The starting design is a 75-residue minibinder whose three helices sit against the small subunit of phosphomevalonate dehydratase. Helix 1 lies across two of the target's helices, helix 2 reaches a neighboring strand and loop, and helix 3 adds hydrophobic contacts.

Target sequence: MHLSGRQISRGVGSGKALVLDSDLSFLGGVDPESGRIKDRGTGAYNRTVRNKVLVFPGGKGSTVGSYVIYGLQANGKAPAAIVNRQTETIVATGAILAKIPLVDEVDIGVIKTGDRVTVDGDKGEVIVHKARGD

Starting binder sequence: NKKKSREKELTPEYQKEMDEMAEEFAIMASKDPEQLEEVKENAEITKDDKRIGRTLNRAIKKAEELVKKKRKKNQ

Predicted structure:
Amino acid sequence: MHLSGRQISRGVGSGKALVLDSDLSFLGGVDPESGRIKDRGTGAYNRTVRNKVLVFPGGKGSTVGSYVIYGLQANGKAPAAIVNRQTETIVATGAILAKIPLVDEVDIGVIKTGDRVTVDGDKGEVIVHKARGD
Amino acid sequence: NKKKSREKELTPEYQKEMDEMAEEFAIMASKDPEQLEEVKENAEITKDDKRIGRTLNRAIKKAEELVKKKRKKNQ
């Protein structure tokens, strides 16, 4: 399944999707040292973002969230890529500075946690690999 | 009574926080000039976005200035 979106941050990243039920605040909502989600409203409390394709509607909360995204990369806990319905300036900036692939303007409702997803930030495309049916 | 992220981006308070973040990032990036060059290439895609591009351009320019100052002080 191929989804088209808007390029935000270059690179190609692949991994299992971790789909959040709500907007995510990186400050306070993700621990940069452990890479674990601490916002219970996401439906993914204590799940690691490391090497996942992190899928959520958009950012919320403090603007210092770009720093948390950069810290995840520095600690080896960054997601492989990010997909948003509509990204927020803070999330976009953090991903660009940390060199994490990001595509937004994607219909994220078709992506389920556990799907294998490839995010192509060079083309603005998201490829979702569902269980093989043909 | 929180507003959507996009509406919050229109407030003066949000713009001030974005400026502070750009300054702090510039300090960190100036300590790794090789990484700064990689970020500059990544930022080209969004440089014309009114919000994302403005923030990135400010952060990158400040980082470049810090790199220049360190090189001059070292003779």

Every structure and binding verdict here comes from computation, with no experimental measurement behind it.

On the binder's first helix, Met18 and Met21 cover the target's Thr63, Ser66, Ile90 and Thr93, while the binder's Phe25 and Met28 lean against target Tyr70. From helix 2, Asn42 hydrogen bonds to target Ser9 and to the backbone of target Arg10 and Ile96. On helix 3, Ile52 and Leu56 face the target helix running from Thr89 to Leu97.

What would you expect if the binder carried isoleucine in place of Phe25 and alanine in place of Leu56? Expect weaker binding. Originally, Phe25 touches the target's Tyr70 and Leu97, and Leu56 touches its Ile96 and Leu97. The new design cannot be placed reliably on the target, so there are no new contacts to compare. Shrinking two side chains around the same hydrophobic patch may remove too much support, though neither mutation can be blamed alone. The starting design remains the current lead.

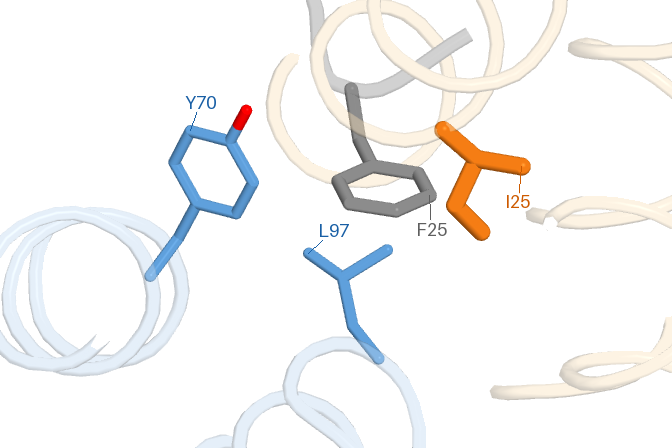
Isoleucine in place of Phe25 near target Tyr70 and Leu97, with the old side chain in gray, the new one in orange and target residues in blue. Here and below, any dashes link polar atoms that lie close in one sampled model; the text goes by what most predictions agree on, which may be fewer bonds.

With only leucine in place of Phe25, would binding suffer? No, it is predicted to hold steady. Leucine keeps the contact with target Leu97 and trades the target's Tyr70 for Ser66. An aromatic ring seems dispensable at this helix 1 position, but the mutation brings no gain and is not kept.

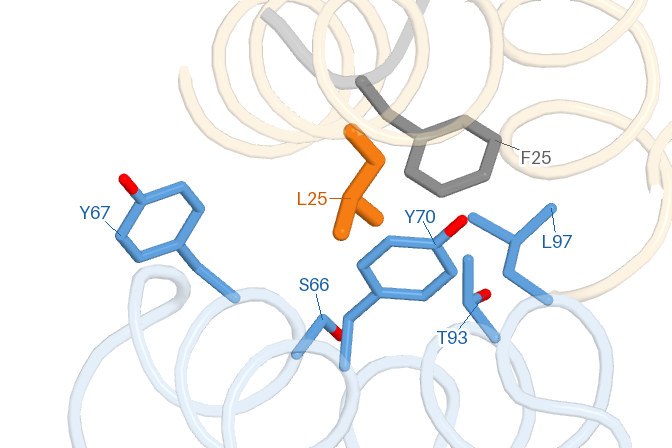
Leucine in place of Phe25, with target Ser66, Tyr67, Tyr70, Thr93 and Leu97.

Which word fits binding with proline in place of Glu44, stronger or weaker? Weaker, by prediction. This helix 2 glutamate only grazes target Arg10, yet the proline design has no dependable placement. Proline lacks the backbone hydrogen that helices use to hold their shape, so it probably disturbs a helix that carries several other contacts. Glu44 stays.

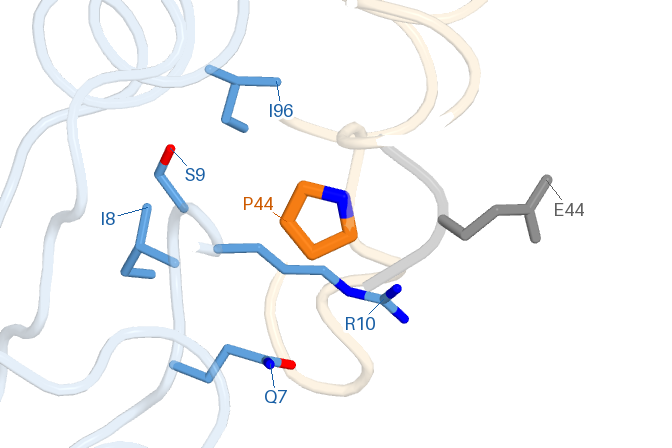
Proline in place of Glu44, with target Gln7, Ile8, Ser9, Arg10 and Ile96.

Is isoleucine in place of Met28 positive, negative or null for predicted affinity? Positive, most likely. Methionine reaches from helix 1 to target Tyr67 and Tyr70, whereas isoleucine touches only Tyr70. The binder's Met18 also loses target Ile90, so the contacts do not explain the gain. A less flexible side chain may simply cost less to hold still against the ring. This design becomes the current lead.

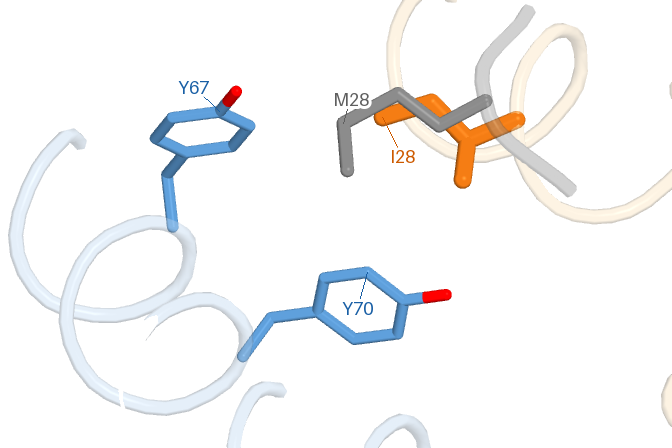
Isoleucine in place of Met28, beside target Tyr67 and Tyr70.

Would serine in place of the binder's Arg6, together with arginine in place of Leu56, make it better? Probably not; predicted binding is worse. Position 6, in a loop, gives up only a faint brush with target Gln86 and Thr87. In the current lead, Leu56 rests against target Thr93 and Ile96, and arginine retains only Ile96. New contacts from binder Val39 to target Lys99 and from binder Thr55 to target Thr93 do not rescue the design. A charge on this largely nonpolar surface is a plausible culprit, though the pair cannot establish that. Both mutations are dropped.

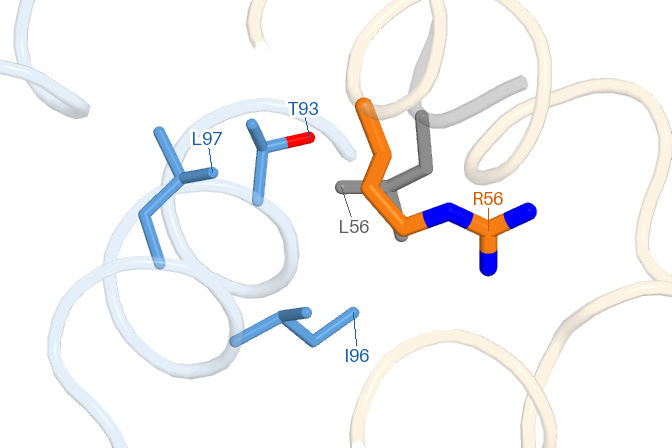
Arginine in place of Leu56, with target Thr93, Ile96 and Leu97.

Leucine in place of Gln35: keep or toss? Keep; computed binding improves. Although this helix 2 glutamine hydrogen bonds to target Tyr70 in the starting design, it has no stable partner in the current lead. Leucine settles against target Leu97, and that hydrophobic pairing probably helps.

Other contacts shift too. Binder Met18 regains target Ile90, binder Val39 leaves target Leu97, and binder Glu41 exchanges a backbone hydrogen bond with target Arg10 for a salt bridge. Binder Asn42 moves a hydrogen bond from the target's Ser9 to its Ile8 backbone. Leu35 joins Ile28 in the current lead.

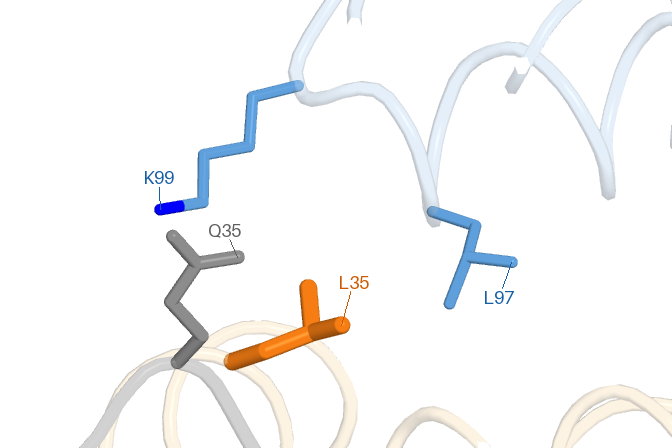
Leucine in place of Gln35, near target Leu97 and Lys99.

What would you expect from tyrosine in place of Phe25? Expect roughly unchanged binding. Both rings nestle among target Ser66, Tyr67, Thr93 and Leu97, and tyrosine adds hydrogen bonds to the side chain and backbone of that serine. These may only repay the cost of taking its hydroxyl out of water. The current lead is unchanged.

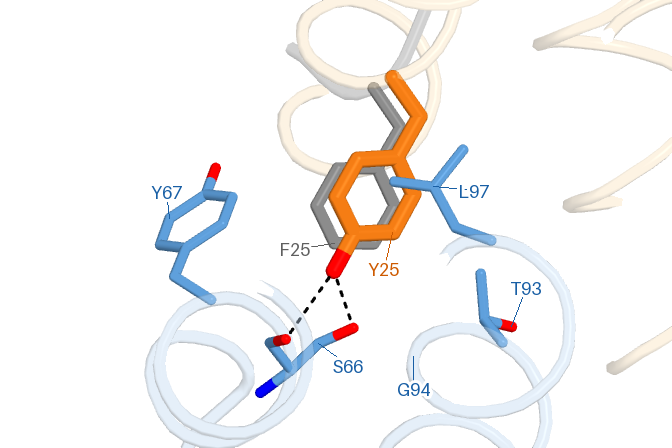
Tyrosine in place of Phe25, with target Ser66, Tyr67, Thr93, Gly94 and Leu97.

If the binder had leucine in place of both Met18 and Glu41, would binding suffer? No, it is predicted to improve. On helix 1, Met18 touches target Thr63, Thr89 and Ile90, and leucine keeps only Thr89. On helix 2, Leu41 lies against target Arg10 where glutamate made a salt bridge, and binder Glu38 takes over the charge pairing. Binder Asn42 loses its bond to the target's Ile8 backbone.

Arginine has a hydrocarbon stem as well as a charged tip, so giving it both a nonpolar and an acidic partner may be the advantage. The credit cannot be divided between the two mutations, and both enter the current lead.

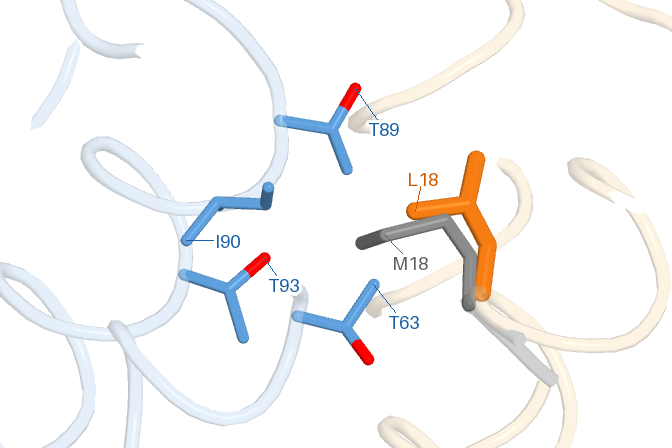
Leucine in place of Met18, with target Thr63, Thr89, Ile90 and Thr93.

Is binding stronger or weaker with aspartate in place of Phe25? Neither; the prediction is about equal. Phenylalanine now contacts target Thr93, Ile96 and Leu97, while the short aspartate reaches only Leu97. Meanwhile, binder Met21 picks up target Ile90 and binder Thr55 picks up target Thr93, which may offset the missing ring. The mutation is not carried forward.

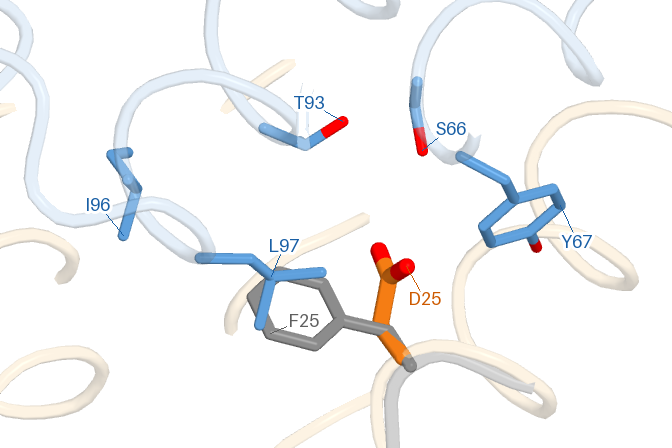
Aspartate in place of Phe25, with target Ser66, Tyr67, Thr93, Ile96 and Leu97.

How would you rate serine in place of Glu17 for predicted affinity: positive, negative or null? Null, most likely. The helix 1 glutamate just skims target Thr63. Serine makes firmer contact there, as does binder Leu18, while binder Glu7 loses a contact with target Thr89. These small shifts appear to cancel, and Glu17 stays.

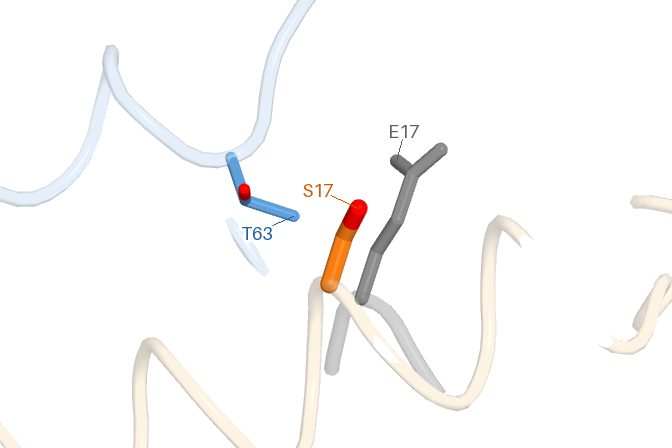
Serine in place of Glu17, beside target Thr63.

Would valine in place of Ile52 make the binder better? Probably not; modelled binding is worse. Isoleucine sits against target Ala92 from helix 3, and valine touches both that alanine and target Thr89. The contacts alone do not account for the loss, but valine is one carbon smaller and may fill the space less snugly. The current lead keeps Ile52.

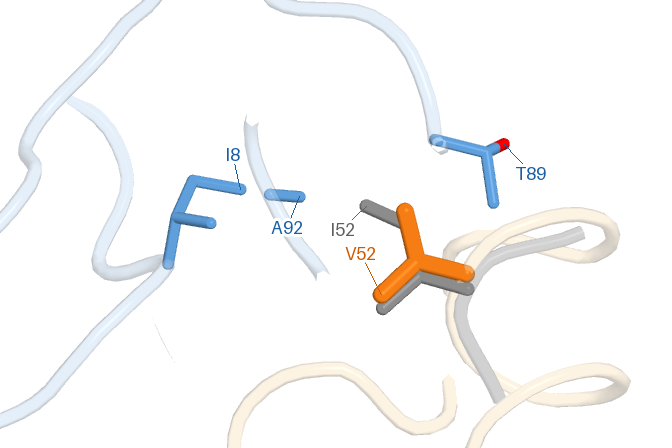
Valine in place of Ile52, with target Ile8, Thr89 and Ala92.

Leucine in place of Glu17: keep or toss? Toss; predicted binding worsens. Both side chains make only glancing contact with target Thr63, so the contacts offer no explanation. Since serine is tolerated, losing the charge is unlikely to be the whole problem. This position may favor a polar residue because it stays largely in water.

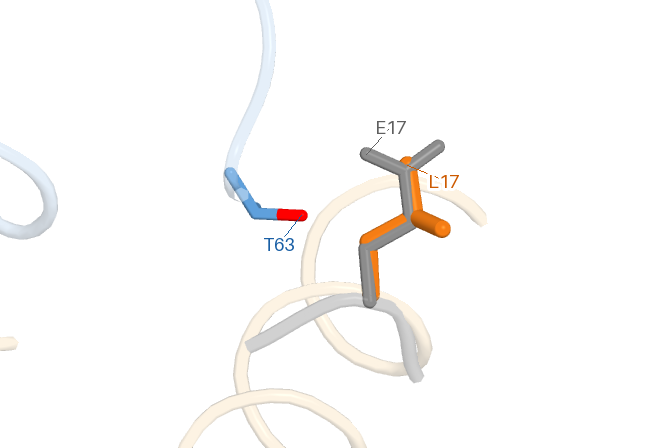
Leucine in place of Glu17, beside target Thr63.

What would you expect with glutamate in place of Phe25? Expect stronger binding, probably. The ring's nonpolar contacts with target Thr93 and Ile96 give way to hydrogen bonds with target Ser66 and Thr93, while contact with target Leu97 survives. Binder Met21 shifts from the target's Thr93 to its Thr89 and Ile90, and binder Thr55 moves onto Thr93.

Glutamate is one carbon longer than aspartate, which seems to let it link hydroxyls on two target helices. Aspartate bonds to neither, and tyrosine bonds only to target Ser66, which may be why those designs merely tie. Glu25 enters the current lead.

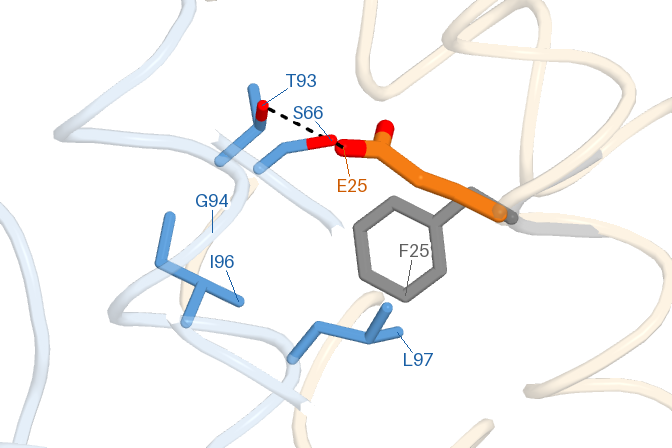
Glutamate in place of Phe25, with target Ser66, Thr93, Gly94, Ile96 and Leu97.

Would binding suffer with tyrosine in place of Met21? Yes, it is predicted to suffer badly. This helix 1 methionine fits among target Thr63, Ser66, Thr89 and Ile90, spanning both target helices. Tyrosine loses both threonines, and a new contact from binder Arg51 to target Thr89 does not make up for it. The broad, rigid ring probably cannot follow a contour that a slender, flexible chain can. Met21 stays.

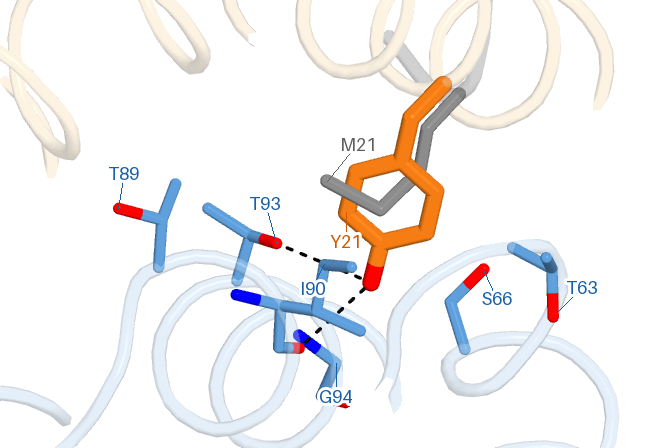
Tyrosine in place of Met21, with target Thr63, Ser66, Thr89, Ile90, Thr93 and Gly94.

Stronger or weaker: which describes binding with lysine in place of Glu24? Neither; computed binding is about equal. In the current lead, this helix 1 glutamate has no lasting contact with the target. Lysine lies against target Tyr67, which also gains binder Met21 as a neighbor and loses binder Ile28. Charge seems to matter little here, and the mutation is left out.

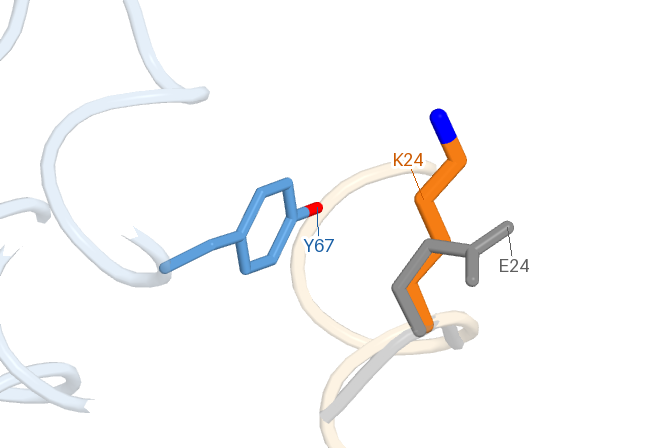
Lysine in place of Glu24, beside target Tyr67.

On its own, is serine in place of the binder's Arg6 positive, negative or null for predicted affinity? Null, most likely. The arginine now only brushes target Asp23. Serine hydrogen bonds to that aspartate and to the backbone of target Gly59, and binder Arg51 gains contact with target Thr89. Bonds from a mobile loop may earn too little to matter, so Arg6 stays. The tie also points to Arg56 as the likelier cause of the earlier paired loss, although the surrounding design has since changed.

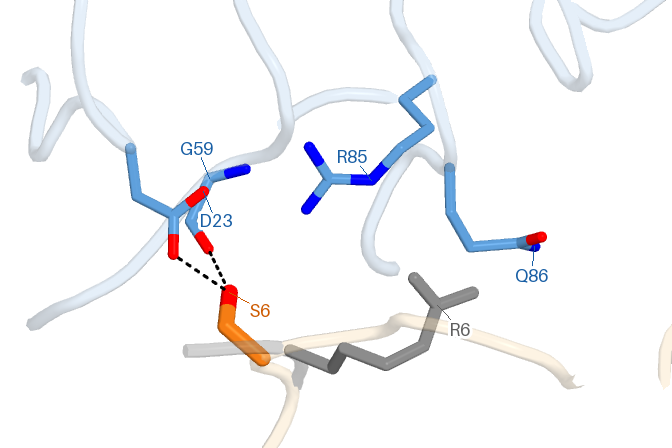
Serine in place of the binder's Arg6, with target Asp23, Gly59, Arg85 and Gln86.

The best design of the series has leucine in place of Met18, Gln35 and Glu41, glutamate in place of Phe25, and isoleucine in place of Met28. It is predicted to bind far better than the starting design, and its interface is modelled with confidence.

Its sequence is: NKKKSREKELTPEYQKELDEMAEEEAIIASKDPELLEEVKLNAEITKDDKRIGRTLNRAIKKAEELVKKKRKKNQ

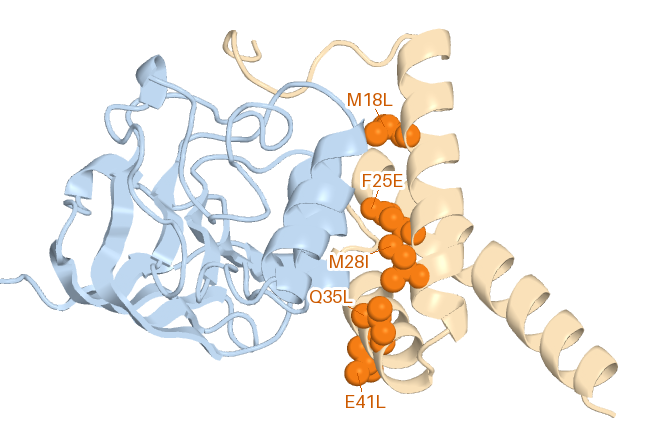
The whole final complex, with the target in pale blue, the binder in pale orange and the side chains that differ from the start as orange spheres.

What does this target want from a binder? Along helix 1, the predictions favor a flexible methionine at 21 between the two target helices, a glutamate at 25 that reaches both target Ser66 and Thr93, and an isoleucine at 28 beside target Tyr67 and Tyr70. Along helix 2, they favor leucine at 35 against target Leu97. The best design also surrounds target Arg10 with an acid at 38, nonpolar side chains at 41 and 45, and a backbone hydrogen bond from Asn42, though the leucines at 18 and 41 are supported only as a pair. On helix 3, full-sized hydrophobic residues fare best, with Ile52 against target Ala92 and Leu56 against target Thr93 and Ile96.

The predictions argue most strongly against tyrosine at binder position 21. They also disfavor proline at 44, valine at 52, leucine at 17 and, on the evidence of paired mutations, alanine or arginine at 56. Extra contacts at binder positions 6 and 24 bring no predicted benefit, so the priority is a close hydrophobic fit across the target's helices, with a polar side chain of the right reach between its Ser66 and Thr93.